# Designing a minibinder against flavin reductase

The target is flavin reductase from Micromonospora.

Target sequence: MADAVIHAPTRPTWLCRACGSPWPCLTRKRQLKVLFQCDAVRMRRHLVRYLADASADLGESSTRQLTERLLGWCDRPLPRPP

Starting binder: SPKSPFQEFKEAVKNAPEDLKKKLKKLKENPSDKLAKEIFKLMKSRGNEPAIKLVRDVGAKNFILILKVVVERNL

Here is the predicted structure of the unmutated complex.
Amino acid sequence: MADAVIHAPTRPTWLCRACGSPWPCLTRKRQLKVLFQCDAVRMRRHLVRYLADASADLGESSTRQLTERLLGWCDRPLPRPP
Amino acid sequence: SPKSPFQEFKEAVKNAPEDLKKKLKKLKENPSDKLAKEIFKLMKSRGNEPAIKLVRDVGAKNFILILKVVVERNL
């Protein structure tokens, strides 16, 4: 049985459970690019479902900033791992 | 107590006038970009401030997806 912590969001803070970075972390973004074969429309459709929950939890965060955080990277290449 | 633009938009969809509600229910049953864009044009022409504010913040492509999700989850 695998005990590995997955790169999922921790609520209500929306930090990555595995690495502590703001979710989605770079690792999760890479996983999603692989999973959806870099199809930005499909990734955005998946991620937009989190946007309402994140907005509720992070209520004072700018809607523009939160949308950019969750969805804005889907159309762009990711930085390479260090 | 301040509501986010997402919550304001969700409430506007839930409380839409009957003619708009019919179109929103059609979008729920048969999601299409064309119908979603038609609904947004109608919201804009009627001065629906939650929709106008939201599209300004998220852009048209993201708004279309959000509208489909809001309709799916709330109607």
């Amino acid at each position: 049985m695998a005990d590995a912590v997955i790169h999922a969001p921790t609520r209500p803070t929306w930090l990555c459970r595995a690495c502590g970075s703001p979710w989605p972390c770079l690792t999760r973004k890479r996983q999603l690019k692989v999973l959806f074969q870099c199809d930005a429309v499909r990734m955005r459709r998946h991620l937009v479902r989190y946007l309402a929950d994140a907005s509720a939890d992070l209520g004072e965060s700018s809607t523009r900033q939160l949308t950019e955080r969750l969805l804005g990277w889907c159309d762009r290449p990711l930085p390479r791992p260090p | 107590s301040p509501k986010s633009p997402f919550q304001e938009f969700k409430e506007a969809v839930k409380n839409a006038p009957e003619d708009l509600k019919k179109k929103l229910k059609k979008l729920k049953e048969n999601p299409s970009d064309k119908l979603a864009k038609e609904i947004f044009k109608l919201m804009k022409s009627r001065g629906n401030e939650p929709a106008i504010k939201l599209v300004r913040d998220v852009g048209a492509k993201n708004f279309i997806l959000i509208l489909k999700v809001v309709v799916e989850r709330n109607l």

All structures and binding effects described here are computed predictions, not measurements.

## Gln7Phe, Val58Met and Asn62Tyr

In the starting binder, our first working design, Gln7 grazes the target's Ala56, while Val58 and Asn62 rest against target Thr67 and Leu71, respectively. Changing all three makes for a worse predicted binder. The variant has no reliable placement on the target, so its contacts are unknown. The larger side chains may crowd the interface, but we cannot single one out.

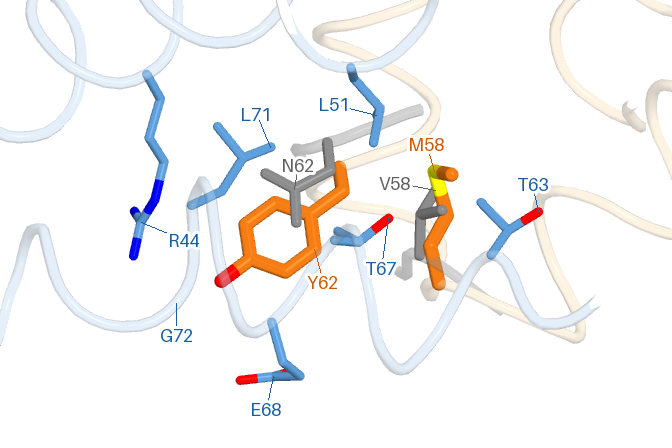
Asn62Tyr and Val58Met, with old side chains gray, new ones orange, and target residues, including Thr67 and Leu71, blue. Each close-up shows one of several predicted models, with close polar atoms joined by dashes; the text goes by what most predictions agree on, which may be fewer bonds.

## Pro5Ile, Gln7Phe and Leu65Lys

In the binder's first helix, Pro5 and Gln7 brush target Thr63 and Ala56; in its fifth, Leu65 lies against target Arg44. The prediction is a far worse binder, with no dependable bound structure. One plausible cause is that lysine brings a positive charge up to a positive arginine.

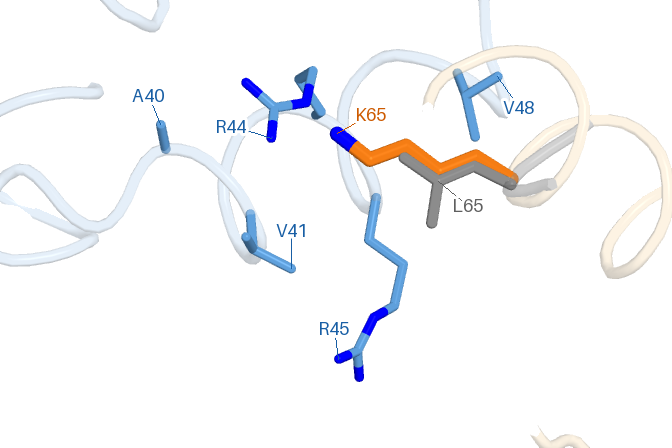
Leu65Lys, overlaid on the working design's pose, near target Arg44, Arg45 and Val48.

## Phe6Leu, Asp57Thr and Glu72His

Binder Phe6 nestles against target Leu51, Ser55 and Thr63. Binder Asp57 also touches that threonine, and Glu72 forms a salt bridge with target Arg49. When all three change, modelled binding drops sharply, and no clear arrangement emerges. Losing an aromatic ring and two negative charges could cost both packing and attraction to this arginine-rich surface.

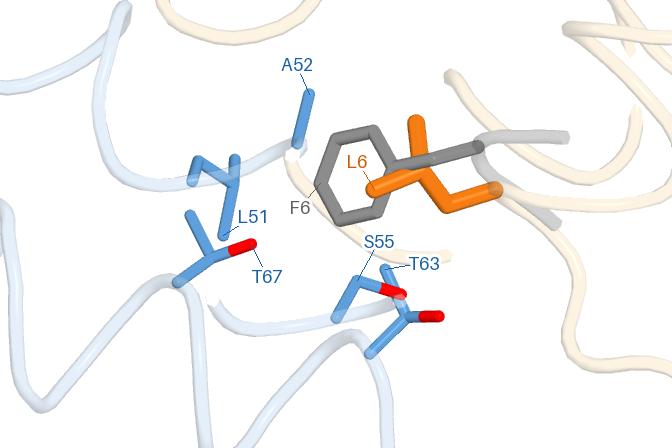
Phe6Leu beside target Leu51, Ser55 and Thr63.

## Asn62Leu and Ile66Val

Both positions lie in the binder's fifth helix, where Asn62 meets target Leu71 and Ile66 meets target Val48. This variant is expected to be a much poorer binder than the working design, and its position on the target is uncertain. Valine, one carbon smaller than isoleucine, may leave a gap, or the asparagine's polar amide may matter.

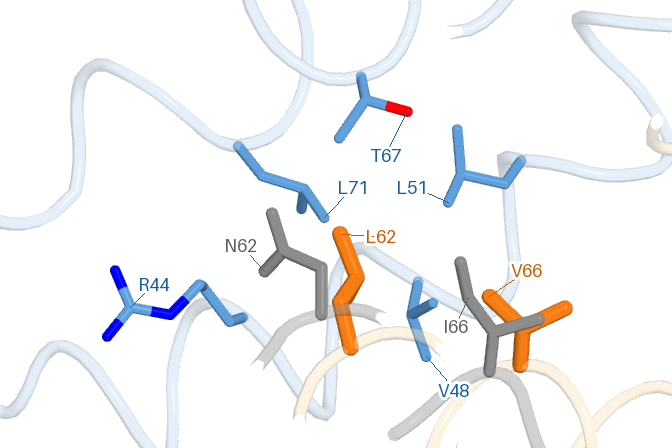
Asn62Leu and Ile66Val with target Val48, Leu51 and Leu71.

## Leu42Glu, Asp57Glu and Val58Leu

Binder Leu42, in the third helix, has no lasting target contact; Asp57 and Val58, in the fourth, sit against target Thr63 and Thr67. With these changes, the binder is predicted to bind less readily, and its contacts cannot be assigned. Both fourth-helix changes keep their chemistry but add length, which hints at limited room, although the new charge at position 42 could also disturb the fold.

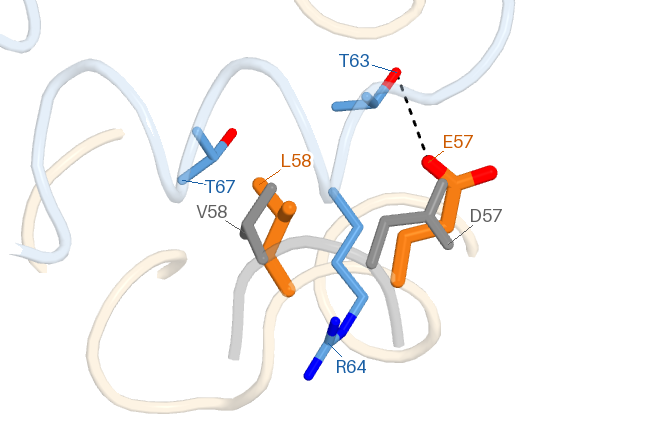
Val58Leu and Asp57Glu opposite target Thr63, Arg64 and Thr67.

## Ile66Leu and Asn74Tyr

Binder Ile66 touches target Val48, whereas Asn74, near the binder's end, has no consistent partner. With both changes in place, the target is predicted to be engaged better, and this variant becomes the working design.

Leu66 keeps target Val48 and also reaches Ala52, while binder Tyr74 finds no partner. Elsewhere, binder Leu65 gains target Arg45, and binder Lys61 comes close to the like-charged target Arg44. Binder Ser4 loses its hydrogen bond to target Ser55, and Phe6 leaves target Leu51 and Thr63. Leucine's shape may suit this hydrophobic patch better, though its effect is not separated from the tyrosine's.

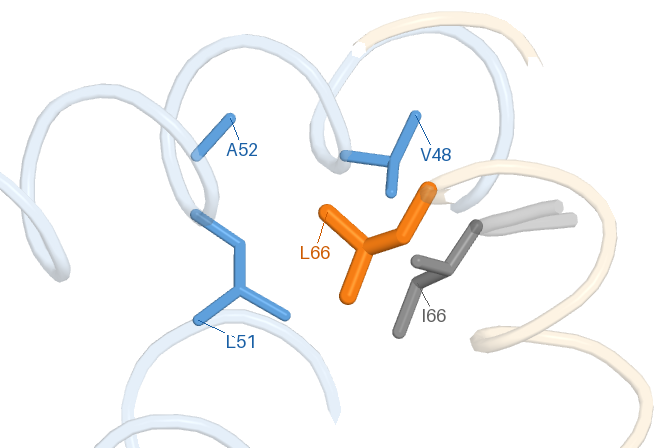
Ile66Leu beside target Val48, Leu51 and Ala52.

## Asp57Glu, Val58Ile and Glu72Lys

Binder Asp57 now touches target Thr63 and Arg64, forming a salt bridge with the latter. Val58 rests on target Thr67, and Glu72 pairs with target Arg49. The three changes make for a far worse predicted binder, without a trustworthy bound structure. Lysine at position 72 would turn attraction into repulsion, a likely contributor alongside the added bulk in the fourth helix.

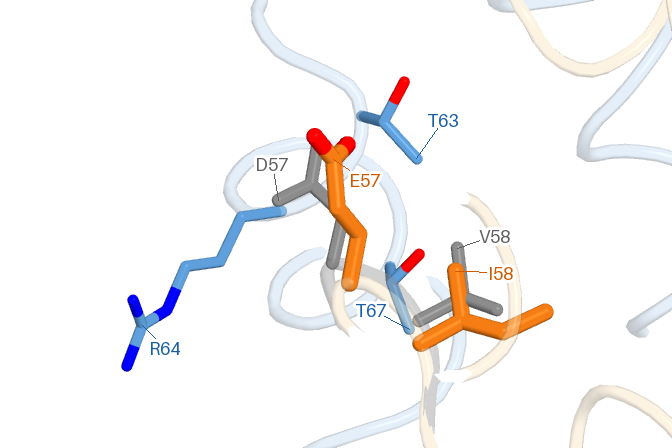
Asp57Glu and Val58Ile with target Thr63, Arg64 and Thr67.

## Pro5Leu and Leu65Met

Binder Pro5 sits against target Thr63, and Leu65 spans target Arg44, Arg45 and Val48. By prediction, this is a worse binder. Met65 keeps the same partners, but Leu5 only skims target Glu60 and Thr63. Binder Arg56 loses its backbone hydrogen bond to target Arg64, and Lys61 moves away from target Arg44. Looser contact around that threonine may outweigh any relief from charge repulsion.

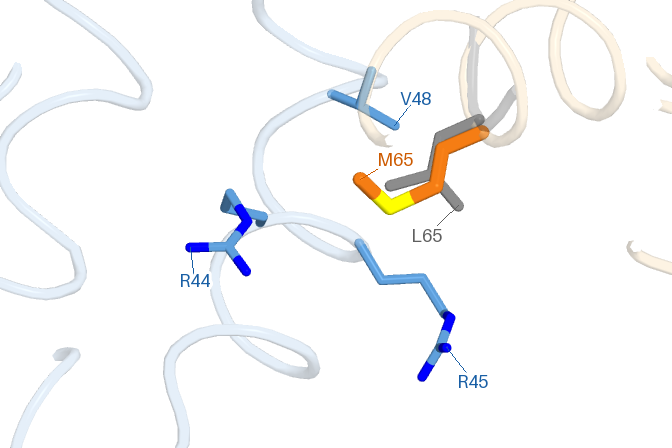
Leu65Met among target Arg44, Arg45 and Val48.

## Leu54Met and Ile64Val

Leu54, in the binder's fourth helix, just reaches target Thr63; Ile64, in the fifth, has no regular target contact. When both change, modelled binding rises, and the pair joins the working design. Met54 still only grazes the threonine, and Val64 gains no partner, so the contacts do not explain the improvement.

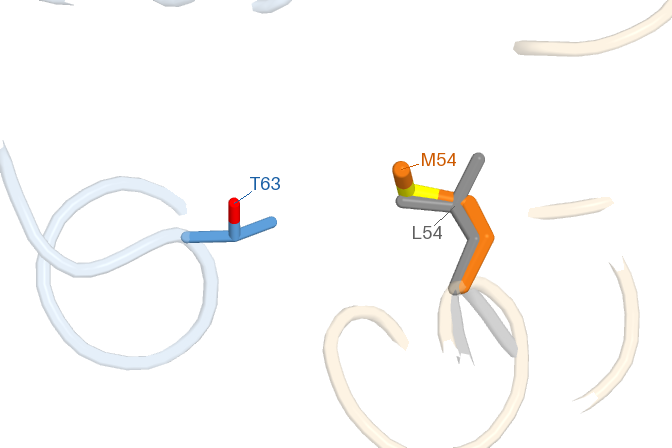
Leu54Met near target Thr63.

## Phe6Val and Val58Phe

Binder Phe6 now lies over target Ala52 and Ser55, while Val58 still meets target Thr67. This variant is expected to bind far more poorly than the working design, and it cannot be placed reliably. Valine may be too short to replace the ring at position 6, while a ring may be too large at position 58.

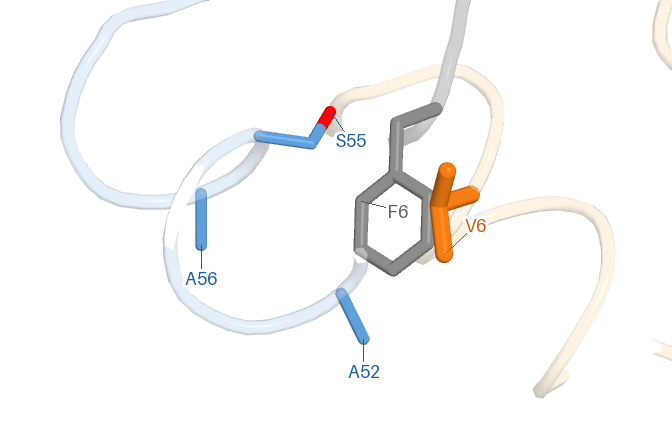
Phe6Val beside target Ala52, Ser55 and Ala56.

## Leu65Ile and Glu72Leu

Binder Leu65 contacts target Arg44, Arg45 and Val48, and Glu72 holds its salt bridge to target Arg49. With both replaced, the binder is predicted to bind much less readily, and the new contacts are unresolved. Leucine cannot form that salt bridge, and isoleucine branches closer to the backbone than the leucine it replaces. Either difference could contribute.

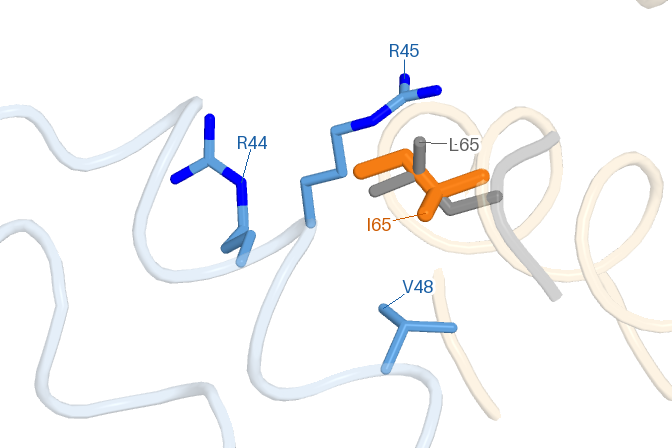
Leu65Ile with target Arg44, Arg45 and Val48.

## Arg56Phe, Asp57Asn and Arg73Gln

Target Arg64 has a backbone hydrogen bond with binder Arg56 and a salt bridge with binder Asp57, which also touches target Thr63. Binder Arg73 pairs with target Asp53, close to the like-charged target Arg49. With these changes in place, predicted engagement is far worse than in the working design. No convincing complex emerges, perhaps because the neutral amides can preserve neither salt bridge.

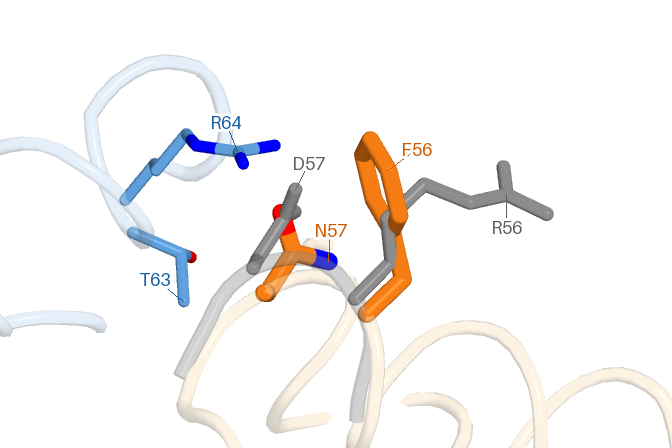
Asp57Asn and Arg56Phe near target Thr63 and Arg64.

## Phe6Leu, Leu42Met and Leu65Ser

Binder Phe6 covers target Ala52 and Ser55, Leu42 has no stable target contact, and Leu65 lies across target Arg44, Arg45 and Val48. Together the changes make for a much worse predicted binder, whose orientation is unclear. Shrinking positions 6 and 65 probably removes nonpolar packing from separate parts of the interface at once.

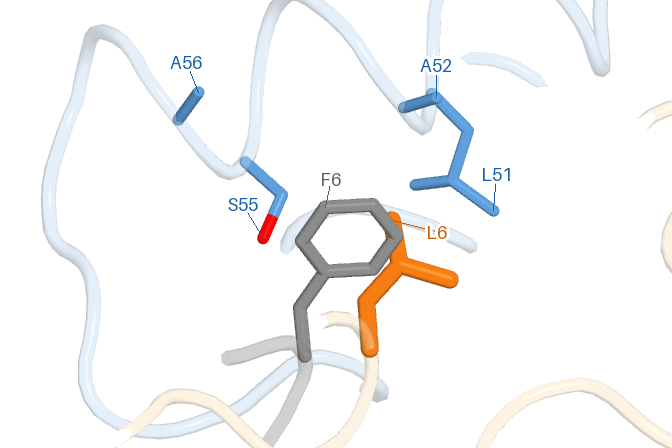
Phe6Leu with target Leu51, Ala52, Ser55 and Ala56.

## Glu18Pro, Lys61Glu and Lys68Ile

Binder Glu18, in the second helix, and Lys68, in the fifth, make no persistent target contact. Lys61 holds its positive charge near target Arg44. The prediction is a better binder, and all three changes enter the working design.

Glu61 now forms a salt bridge with target Arg44, and binder Arg73 gains a hydrogen bond to the backbone of target Arg49. Pro18 and Ile68 acquire no target partners. Turning repulsion into attraction is the simplest explanation, although Lys61Glu is not tested alone.

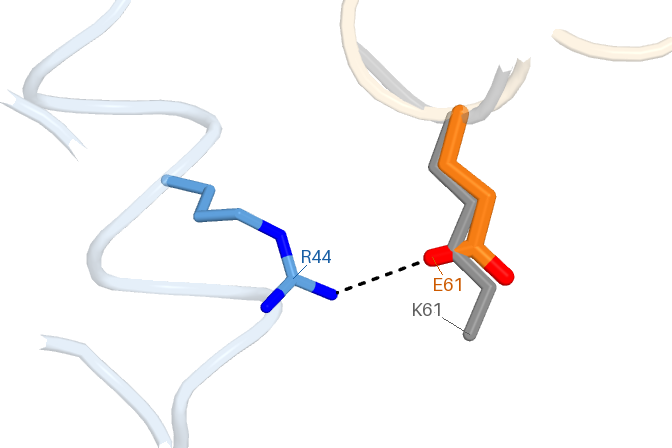
Lys61Glu beside target Arg44.

## Asp33His and Arg73Val

Asp33, in the binder's third helix, forms a salt bridge with target Arg45. Binder Arg73 pairs with target Asp53 and hydrogen-bonds to the backbone of target Arg49, despite that residue's like charge. On replacing both, modelled binding falls steeply, leaving no reliable placement. The likely cost is the salt bridges: histidine is mostly neutral, and valine offers neither charge nor reach.

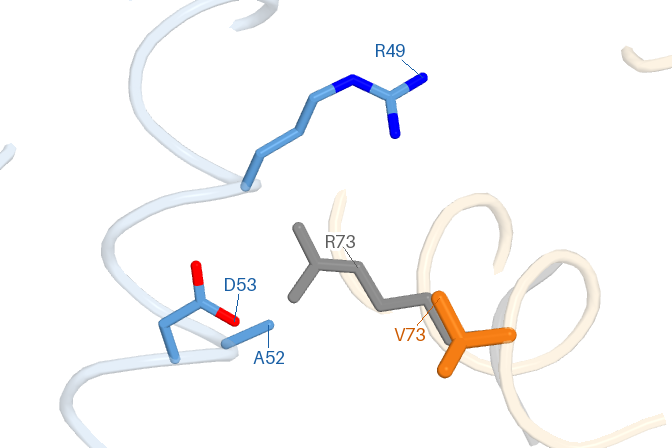
Arg73Val, overlaid on the working design's pose, with target Arg49, Ala52 and Asp53.

## Glu8Ala and Leu42Ile

Neither Glu8, in the binder's first helix, nor Leu42, in its third, touches the target consistently. This variant is expected to be about on par with the working design, and it is not carried forward. The new residues also lack target partners, which probably explains why they are tolerated.

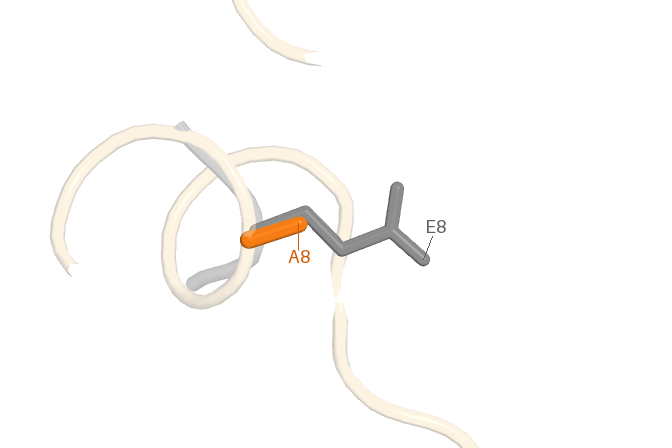
Glu8Ala, with no target residue near enough to be drawn.

## Pro2Asn, Asp57Gln and Glu72Gln

Pro2, in the binder's opening loop, has no regular partner. Asp57 touches target Thr63 and pairs with target Arg64, while Glu72 pairs with target Arg49. After these changes, the binder is predicted to bind less readily.

Gln57 keeps the threonine contact and hydrogen-bonds to the backbone of target Arg64, and Gln72 hydrogen-bonds to target Arg49; Asn2 stays free. Binder Ser4, Phe6 and Leu66 lose touch with target Gly59, Ala56 and Ala52, respectively. Neutral hydrogen bonds appear to be an incomplete substitute for these salt bridges, though the lost packing may also count.

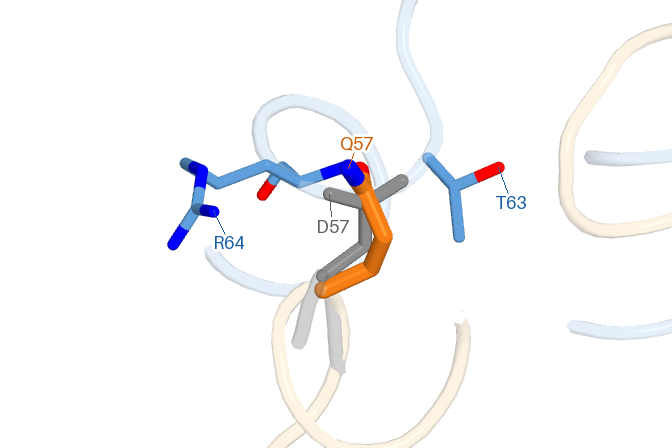
Asp57Gln beside target Thr63 and Arg64.

## Lys34Ser, Ala60Pro and Val69Pro

Binder Lys34 and Ala60 have no sustained target contact, while Val69, in the fifth helix, leans on target Arg49. With these changes in place, the target is predicted to be engaged about as well as before, so the working design stays. Pro69 touches target Val48 as well as Arg49, Ser34 and Pro60 gain no target partners, and binder Ser4 loses target Gly59. The extra packing may offset proline's usual strain on a helix.

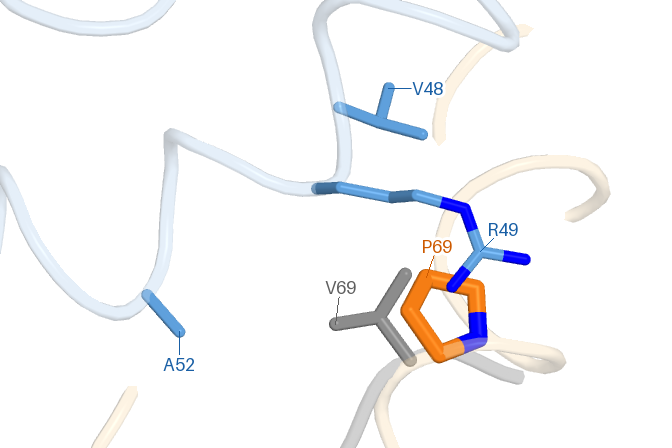
Val69Pro with target Val48, Arg49 and Ala52.

## The final design

The best design is the variant that introduces Glu18Pro, Lys61Glu and Lys68Ile, on top of Ile66Leu, Asn74Tyr, Leu54Met and Ile64Val. It is predicted to bind far better than the start, with a confidently modelled interface.

Final binder: SPKSPFQEFKEAVKNAPPDLKKKLKKLKENPSDKLAKEIFKLMKSRGNEPAIKMVRDVGAENFVLLLIVVVERYL

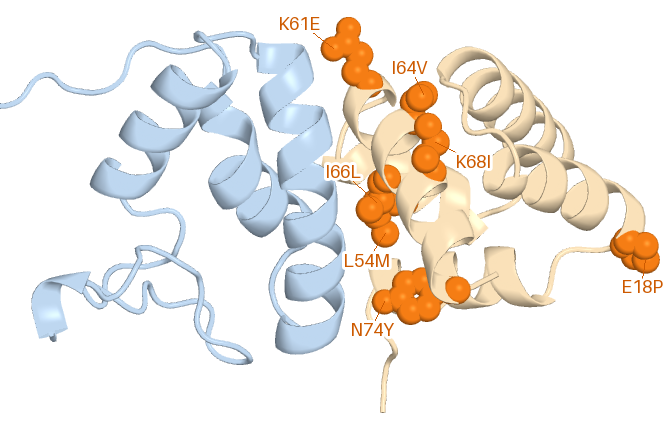
The whole final complex, with the target pale blue, the binder pale orange, and side chains that differ from the start as orange spheres.

## What this target wants from a binder

The predictions favor acidic side chains facing the target's arginines: binder Asp33, Asp57, Glu61 and Glu72 pair with target Arg45, Arg64, Arg44 and Arg49, respectively. Binder Arg73 supplies the opposite charge for target Asp53, and binder Arg56 adds a backbone hydrogen bond to target Arg64.

They also favor closely fitted packing. This means an aromatic ring at binder position 6, over target Ala52, Ser55 and Ala56, and leucines at binder positions 65 and 66, around target Val48. Compact binder residues Val58 and Asn62 suit target Thr67 and Leu71, while position 69 accepts valine or proline against target Arg49.

Because the changes come in groups, each single-position preference remains an inference. Taken together, the predictions argue against neutralizing or reversing the salt bridges, placing lysine beside target arginines, shrinking binder Phe6, replacing Leu65, or enlarging positions 57, 58 and 62.